Designing a minibinder for an Agaricaceae hydrophobic surface binding protein

The target is a hydrophobic surface binding protein from Agaricaceae.

Target sequence: MQFKSLFFVVSIVAAAFAAHTVDDITAGLSKVDAAVTTLQTGISSFPQNGGNMQQAMNVHNSVDDVVAAVEATLKVAVDIEGPVSVDDGKTILNIFHNMVPIINVGLNAVVEKKDALVSLGIGRAQAIIALDLQHLLKAVVDLETSLLAITPPECLDEAKTLAASVKASLDASIKVYVA

Starting binder: NAEGMSPEQREATRAMLEAKLREVEEAMAEADAAPVSEIDEMDKPMERDRLAWTREFILTLLESLD

This is the structural model for those sequences.
């Protein structure tokens, strides 16, 4: 029943106020960047020994903050008609290029800490982390779909490559935890 | 469950998780019962979905204590 997300997006477009601009997208992406940085720091600083469920809840709350920031940006993006300008497309792409290293550090840390999380007394750590990664993947795919829909033709190849790269990194991390 | 956790630590953790679960379920109920708001129809389902994910996470942690 995953098709409700697509129907939901269509319904929101019908109710949108046409006041949103590319500046609203870049403001939303700035909040995504801050939330991703906080999440990356939280995962990277998670104890190799002595982790507990309060710390796991804190990391989960950081995942929820990233998802919330992504969904706020999605709300803006679905309100924008037609392709944005080439210059605006390049500005948006540059913001994503700057976030990718932070995303990759976070995903590497979550993979590197698999054994530490399992050994530190957090029961069912694989299932817990898999749920958060799947939640992030869903939010990222929804945002990517919306942003690709407003991407000018001149930027589409780069945008699709970047979107596929982020999705592939998330997919790979999920497989480490669900295998 | 966690073999390195004392009975007191396990019960304190359960109490904390159950309190957070109640907060999430109350927020979900408030979202479901909320009067029509001009803030609006997209925010409500998105918030509901995030709360459902957090509920699932908490339930998974509670299960791991058993």
């Amino acid at each position: 029943m995953q098709f409700k997300s697509l129907f939901f997006v269509v319904s929101i477009v019908a109710a949108a106020f046409a006041a949103h601009t590319v500046d609203d997208i870049t403001a939303g992406l700035s909040k995504v960047d801050a939330a991703v940085t906080t999440l990356q720091t939280g995962i990277s600083s998670f104890p190799q020994n002595g982790g507990n469920m309060q710390q796991a809840m804190n990391v989960h709350n950081s995942v929820d903050d990233v998802v919330a920031a992504v969904e706020a940006t999605l709300k803006v993006a679905v309100d924008i008609e037609g392709p944005v300008s080439v210059d605006d497309g390049k500005t948006i792409l540059n913001i994503f290029h700057n976030m990718v290293p932070i995303i990759n550090v976070g995903l590497n840390a979550v993979v590197e800490k698999k054994d530490a999380l399992v050994s530190l007394g957090i029961g069912r750590a694989q299932a817990i982390i898999a749920l958060d990664l799947q939640h992030l993947l869903k939010a990222v795919v929804d945002l990517e779909t919306s942003l690709l829909a407003i991407t000018p033709p001149e930027c589409l190849d780069e945008a699709k490559t970047l979107a596929a790269s982020v999705k592939a990194s998330l997919d790979a991390s999920i497989k480490v935890y669900v295998a | 469950n966690a073999e390195g956790m004392s009975p007191e630590q396990r019960e304190a953790t359960r109490a904390m998780l159950e309190a957070k679960l109640r907060e999430v379920e109350e927020a979900m109920a408030e979202a479901d019962a909320a009067p029509v708001s001009e803030i609006d129809e997209m925010d409500k389902p998105m918030e509901r979905d995030r709360l459902a994910w957090t509920r699932e996470f908490i339930l998974t942690l509670l299960e791991s204590l058993d």

All structures here are computed, and every effect on binding is a prediction drawn from the modelled interface rather than a measurement.

1. The first trial makes A2V/R50Y in the starting binder, and the variant is predicted to bind much more weakly. In the parent sequence, Ala2 lies in the N-terminal loop and grazes target Gly121. Arg50, on the binder's second helix, lies against target Asp64, Val67 and Ala68 and forms a salt bridge with Glu71. The variant has no reliable modelled position. Losing a positive charge beside acidic residues is a plausible cause, though the mutations are not separated.

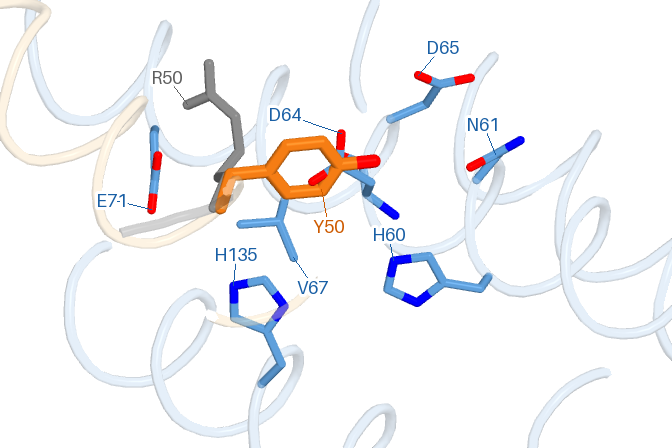
R50Y overlaid on the parent's pose near target Asp64, Val67 and Glu71, with the old side chain gray, the new one orange and target residues blue. In every panel, a dashed line is a polar contact in that particular model; the text counts only contacts that most of the models share.

2. L17K/K20A/L61I is expected to reduce affinity sharply. On the binder's first helix, Leu17 brushes target Met53 and Lys20 rests on Met57; on the second, Leu61 meets target Ile128. The variant cannot be placed with confidence. Adding charge, shortening a side chain and moving a branch point could each disturb these nonpolar contacts.

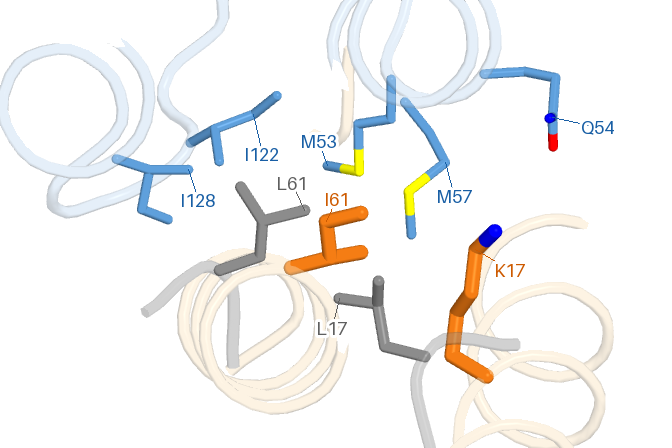
L61I and L17K with target Met53, Met57 and Ile128.

3. With E56H alone, the binder is predicted to bind more weakly. Glu56, on the second helix, lies against target Leu131, and the histidine variant finds no dependable pose. A rigid ring may fit here less well than glutamate's flexible chain.

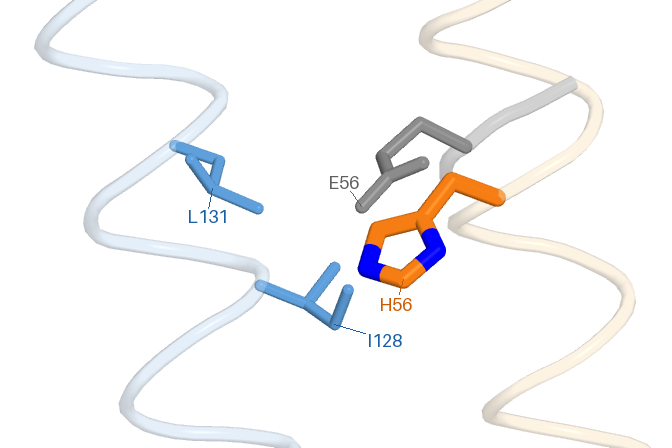
E56H beside target Ile128 and Leu131.

4. A large loss of affinity is expected for P45Q/R50M. Binder Pro45, on the second helix, touches target Phe8, while Arg50 pairs with target Glu71. No convincing complex emerges. Methionine keeps much of arginine's length but none of its charge, which again suggests the salt bridge matters, although the proline mutation may contribute.

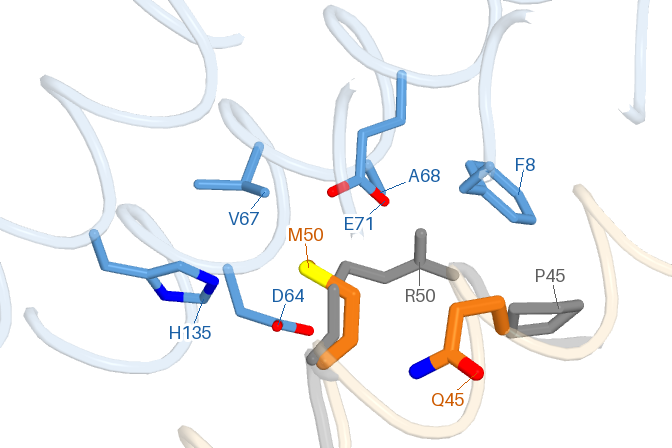
R50M and P45Q overlaid on the parent's pose, with target Phe8, Asp64 and Glu71.

5. E41Q/R50K is predicted to bind far more weakly, and its placement is uncertain. Binder Glu41, on the second helix, only skims target Phe8. Lysine retains the charge at position 50, so if that mutation is responsible, charge alone is insufficient. Arginine's reach and broad guanidinium group may be needed among target Asp64 and Glu71.

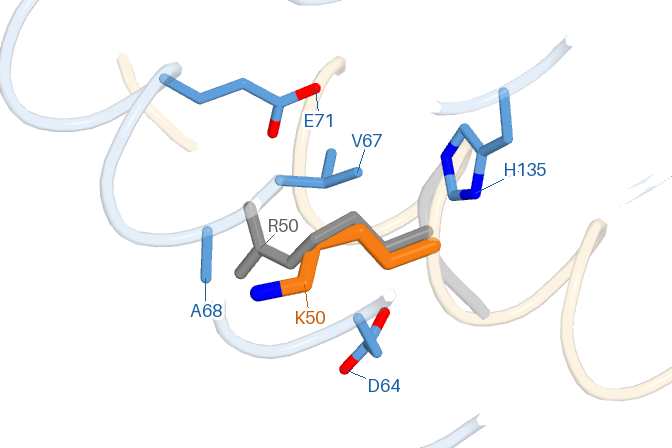
R50K overlaid on the parent's pose, facing target Asp64, Val67 and Glu71.

6. M16W/T54H is predicted to bind more tightly and becomes the parent sequence. On the first helix, Met16 contacts target Gln54, and the larger tryptophan covers Met57 as well. On the second, Thr54 hydrogen-bonds to target His60, while histidine also reaches Asp64. Binder Trp53 gains packing against target His60, Val63 and Asp64, although Lys20 leaves target Met57 and Arg50 loses some packing. Wider nonpolar coverage and the added hydrogen bond could both help; neither mutation is tested alone.

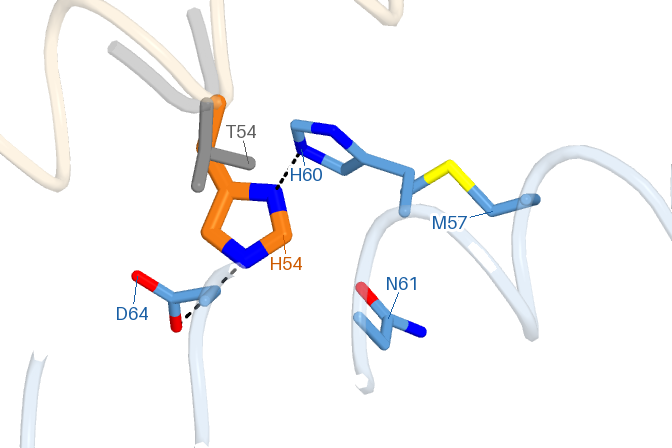
T54H with target Met57, His60 and Asp64.

7. E56H, now made in the new parent sequence, is expected to reduce affinity greatly. Binder Glu56 still rests on target Leu131, and the variant again lacks a reliable pose. Target Arg124 is nearby, so the lost negative charge may matter along with the altered shape.

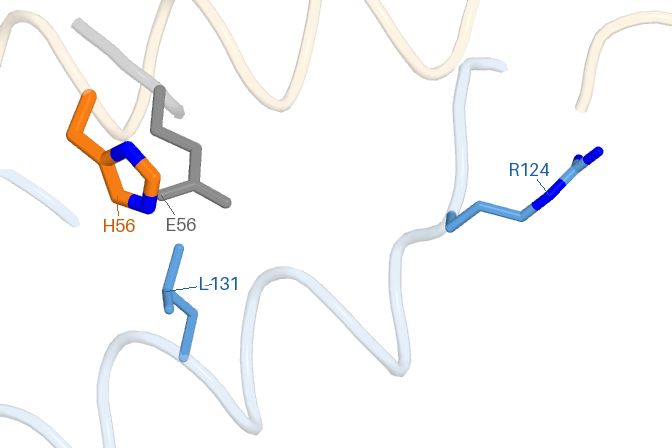
E56H with target Arg124 and Leu131.

8. The pair M42R/F57Y is predicted to bind much more weakly. Both sites are on the second helix: Met42 lies on target Leu74, Lys75 and Val78, and Phe57 sits among target Met57, His60, Ile128 and Asp132. The variant has no settled position. Arginine would bring positive charge beside Lys75, and tyrosine would push a hydroxyl into a close-packed site; either could be costly.

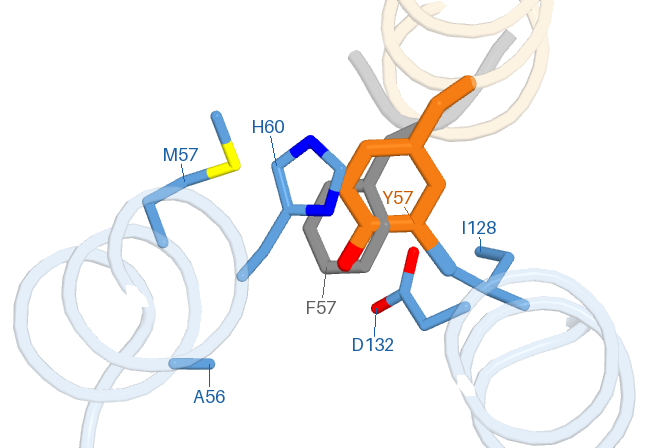
F57Y among target Met57, His60, Ile128 and Asp132.

9. For N1Y/F57N, affinity is expected to fall steeply. Binder Asn1 makes only glancing contact with target Gly121, whereas Phe57 is well surrounded. No trustworthy pose results. A small polar asparagine probably cannot replace the ring against target Met57 and Ile128, though the terminal mutation may share the blame.

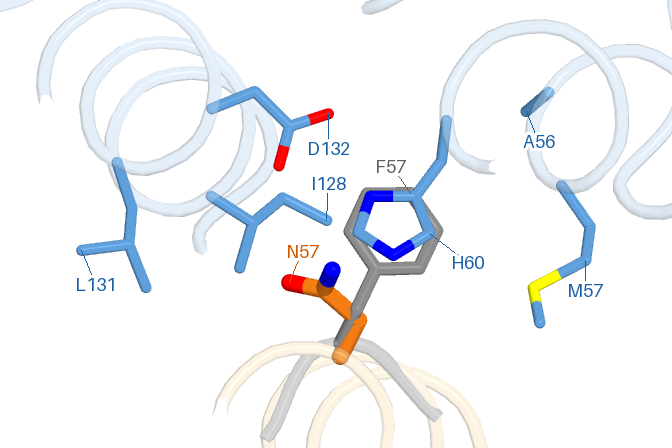
F57N overlaid on the parent's pose, with target Met57, His60 and Ile128.

10. D43E/E63D, both on the second helix, is predicted to leave affinity about the same, and the parent sequence is kept. Glu43 preserves the packing and salt bridge that Asp43 makes with target Lys75. Binder Glu63 only brushes target Arg124, and the shorter aspartate has no lasting contact. The pairing with flexible Lys75 apparently accommodates either acid.

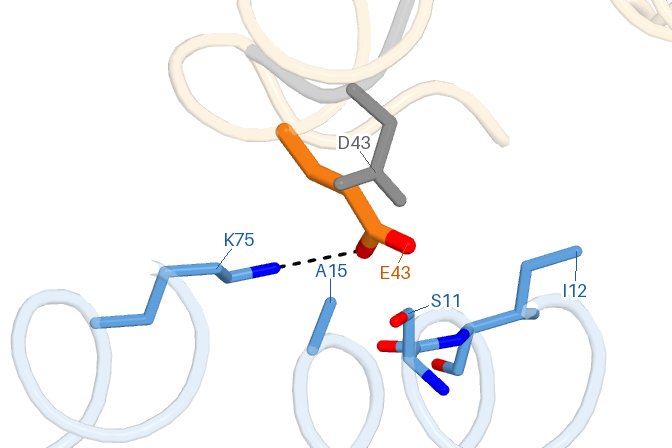
D43E next to target Lys75.

11. The single mutation M42Y is expected to reduce affinity. Binder Met42 spans target Leu74, Lys75 and Val78, but tyrosine loses the contact with Val78. A flexible chain seems to follow this surface better than a flat ring.

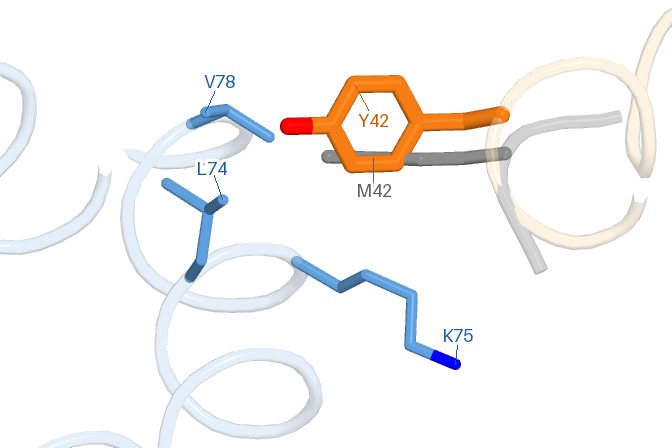
M42Y against target Leu74, Lys75 and Val78.

12. E56Q/L61N/S64E is predicted to bind far more weakly. Along the second helix, Glu56 contacts target Leu131, Leu61 contacts Met57 and Ile122, and Ser64 touches Ile122 while hydrogen-bonding to the Gly123 backbone. The variant cannot be positioned reliably. It removes a charge, makes a hydrophobic contact polar and may crowd the target loop, and these effects cannot be disentangled.

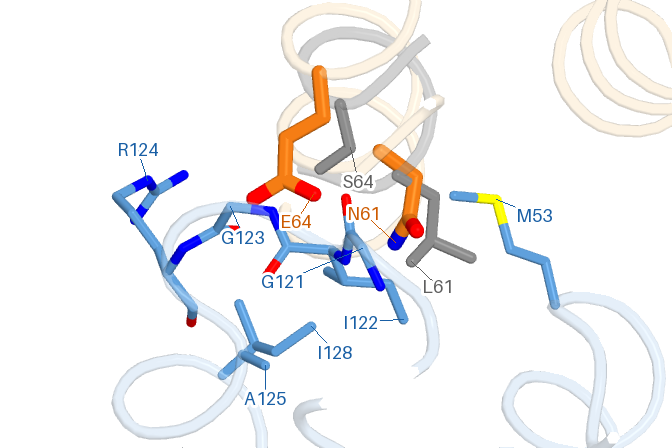
L61N and S64E overlaid on the parent's pose, near target Met53, Ile122 and Gly123.

13. L65Y is expected to reduce affinity substantially. Leu65, near the end of the second helix, packs against target Met53, which tyrosine hardly reaches. Binder Thr60 also loses its hydrogen bond to target Arg124, and Ser64 its contact with Ile122. The bulkier ring may unseat this end of the helix.

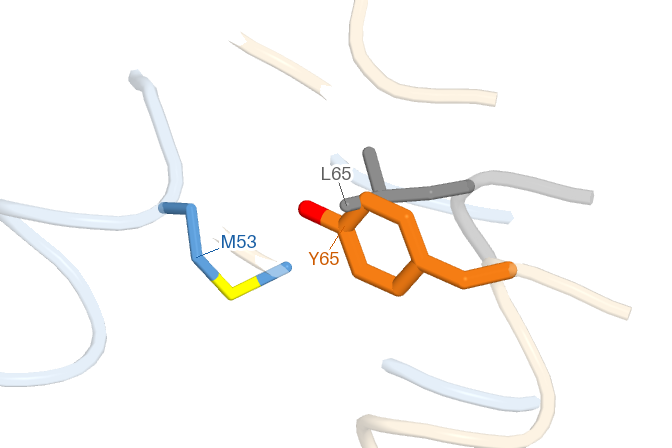
L65Y beside target Met53.

14. A2V by itself is predicted to bind more tightly, and it is carried forward. Binder Ala2 has only faint contacts with target Met53, Leu120 and Gly121. With valine, the backbone hydrogen-bonds to that of target Leu120, and binder Leu61 gains contact with target Met53. Valine favors extended backbones, which may align the loop for this bond. The result also points toward R50Y as the liability in trial 1, although the parent sequence differed.

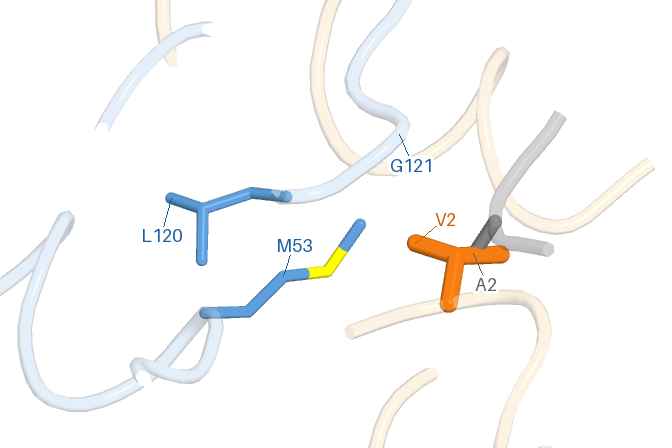
A2V with target Met53, Leu120 and Gly121.

15. W53N is predicted to bind much more weakly. Trp53, midway along the second helix, bridges target helices, touching His60, Val63, Asp64 and Val67 on one side and Leu131, Asp132 and His135 on the other. Asparagine keeps the hydrogen bond to Asp132 and adds one to the Ile128 backbone, but loses the whole His60 side. Binder Arg50 switches its salt bridge from target Asp64 to Glu71, and the N-terminal contacts with target Leu120 disappear. New hydrogen bonds apparently cannot make up for the large ring's packing.

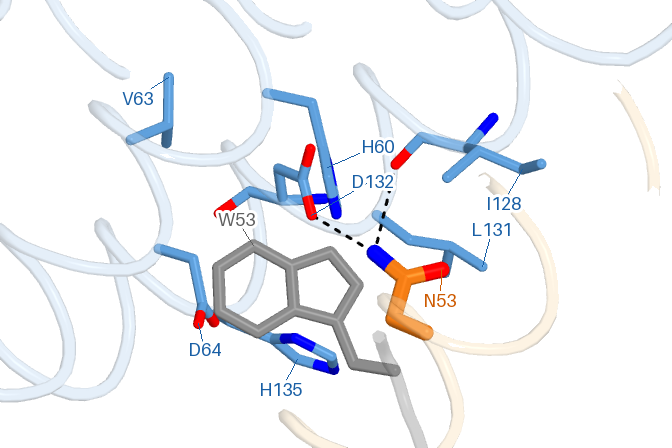
W53N between target His60, Val63, Leu131 and Asp132.

16. V2A/W16S/F57L is expected to reduce affinity heavily, and yields no credible pose. Every binder side chain involved shrinks. Val2 supports the backbone bond to target Leu120, Trp16 covers target Gln54 and Met57, and Phe57 fills the space by target His60 and Ile128. Lost packing is a likely cause, but no single mutation can be held responsible.

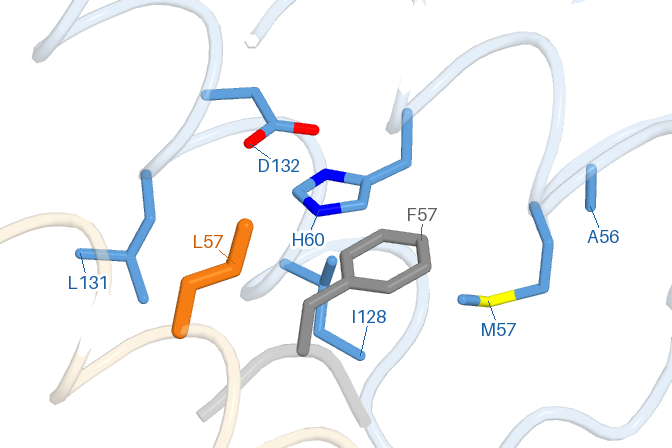
F57L with target Met57, His60, Ile128 and Asp132.

17. P45S/M46F/T60V, all on the second helix, is expected to enhance affinity and is adopted. Neither Pro45 nor serine holds a steady target contact. Met46 lies on target Glu71 and Lys75, while phenylalanine lies on Glu71 and Leu74. Val60 gives up threonine's hydrogen bond to target Arg124 but still packs against Arg124 and Ile128. Binder Arg50 gains a salt bridge with target Glu71, while Met42 leaves target Leu74 and Ile58 leaves target Met57. Better nonpolar matching may explain the gain, but the credit belongs to the group.

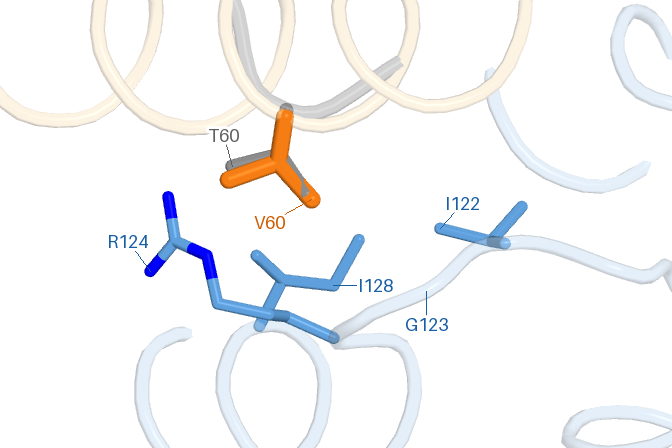
T60V near target Ile122, Arg124 and Ile128.

The best design carries A2V/M16W/P45S/M46F/T54H/T60V. It is predicted to bind much more tightly than the starting binder, with a confidently modelled interface.

Final binder: NVEGMSPEQREATRAWLEAKLREVEEAMAEADAAPVSEIDEMDKSFERDRLAWHREFILVLLESLD

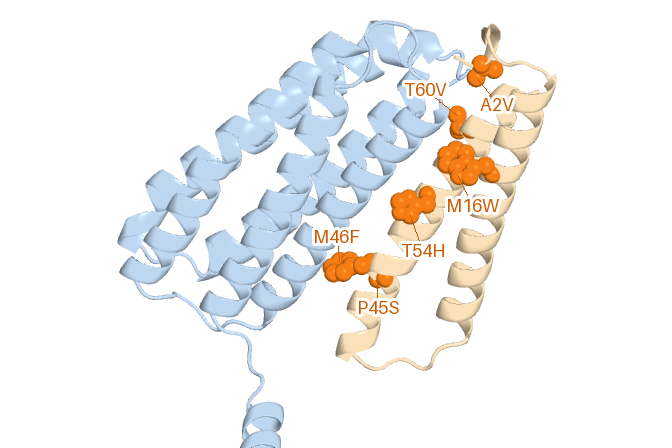
The final complex, with the target pale blue, the binder pale orange and side chains that differ from the start as orange spheres.

The predictions favor a binder whose second helix lays aromatic side chains between the target's helices: Trp53 spanning target His60 to His135, and Phe57 against target Met57 and Ile128. Beside them, binder Arg50 pairs with target Asp64 and Glu71, and His54 hydrogen-bonds to target His60 and Asp64. Every variant replacing Arg50 or Phe57 is predicted to bind much more weakly, although each also carries another mutation.

Around this center, the favored design covers nonpolar surface, with Trp16 on target Met57, flexible Met42 on Val78, Phe46 on Leu74, Val60 on Ile128, and Leu61 and Leu65 on Met53. Val2 holds the N-terminal loop against target Leu120. Acidic side chains meet the target's positive charges: aspartate or glutamate at binder position 43 for Lys75, and Glu56 and Glu63 for Arg124. The predictions argue most directly against a small polar residue at binder position 53, histidine at 56, and tyrosine at 42 or 65.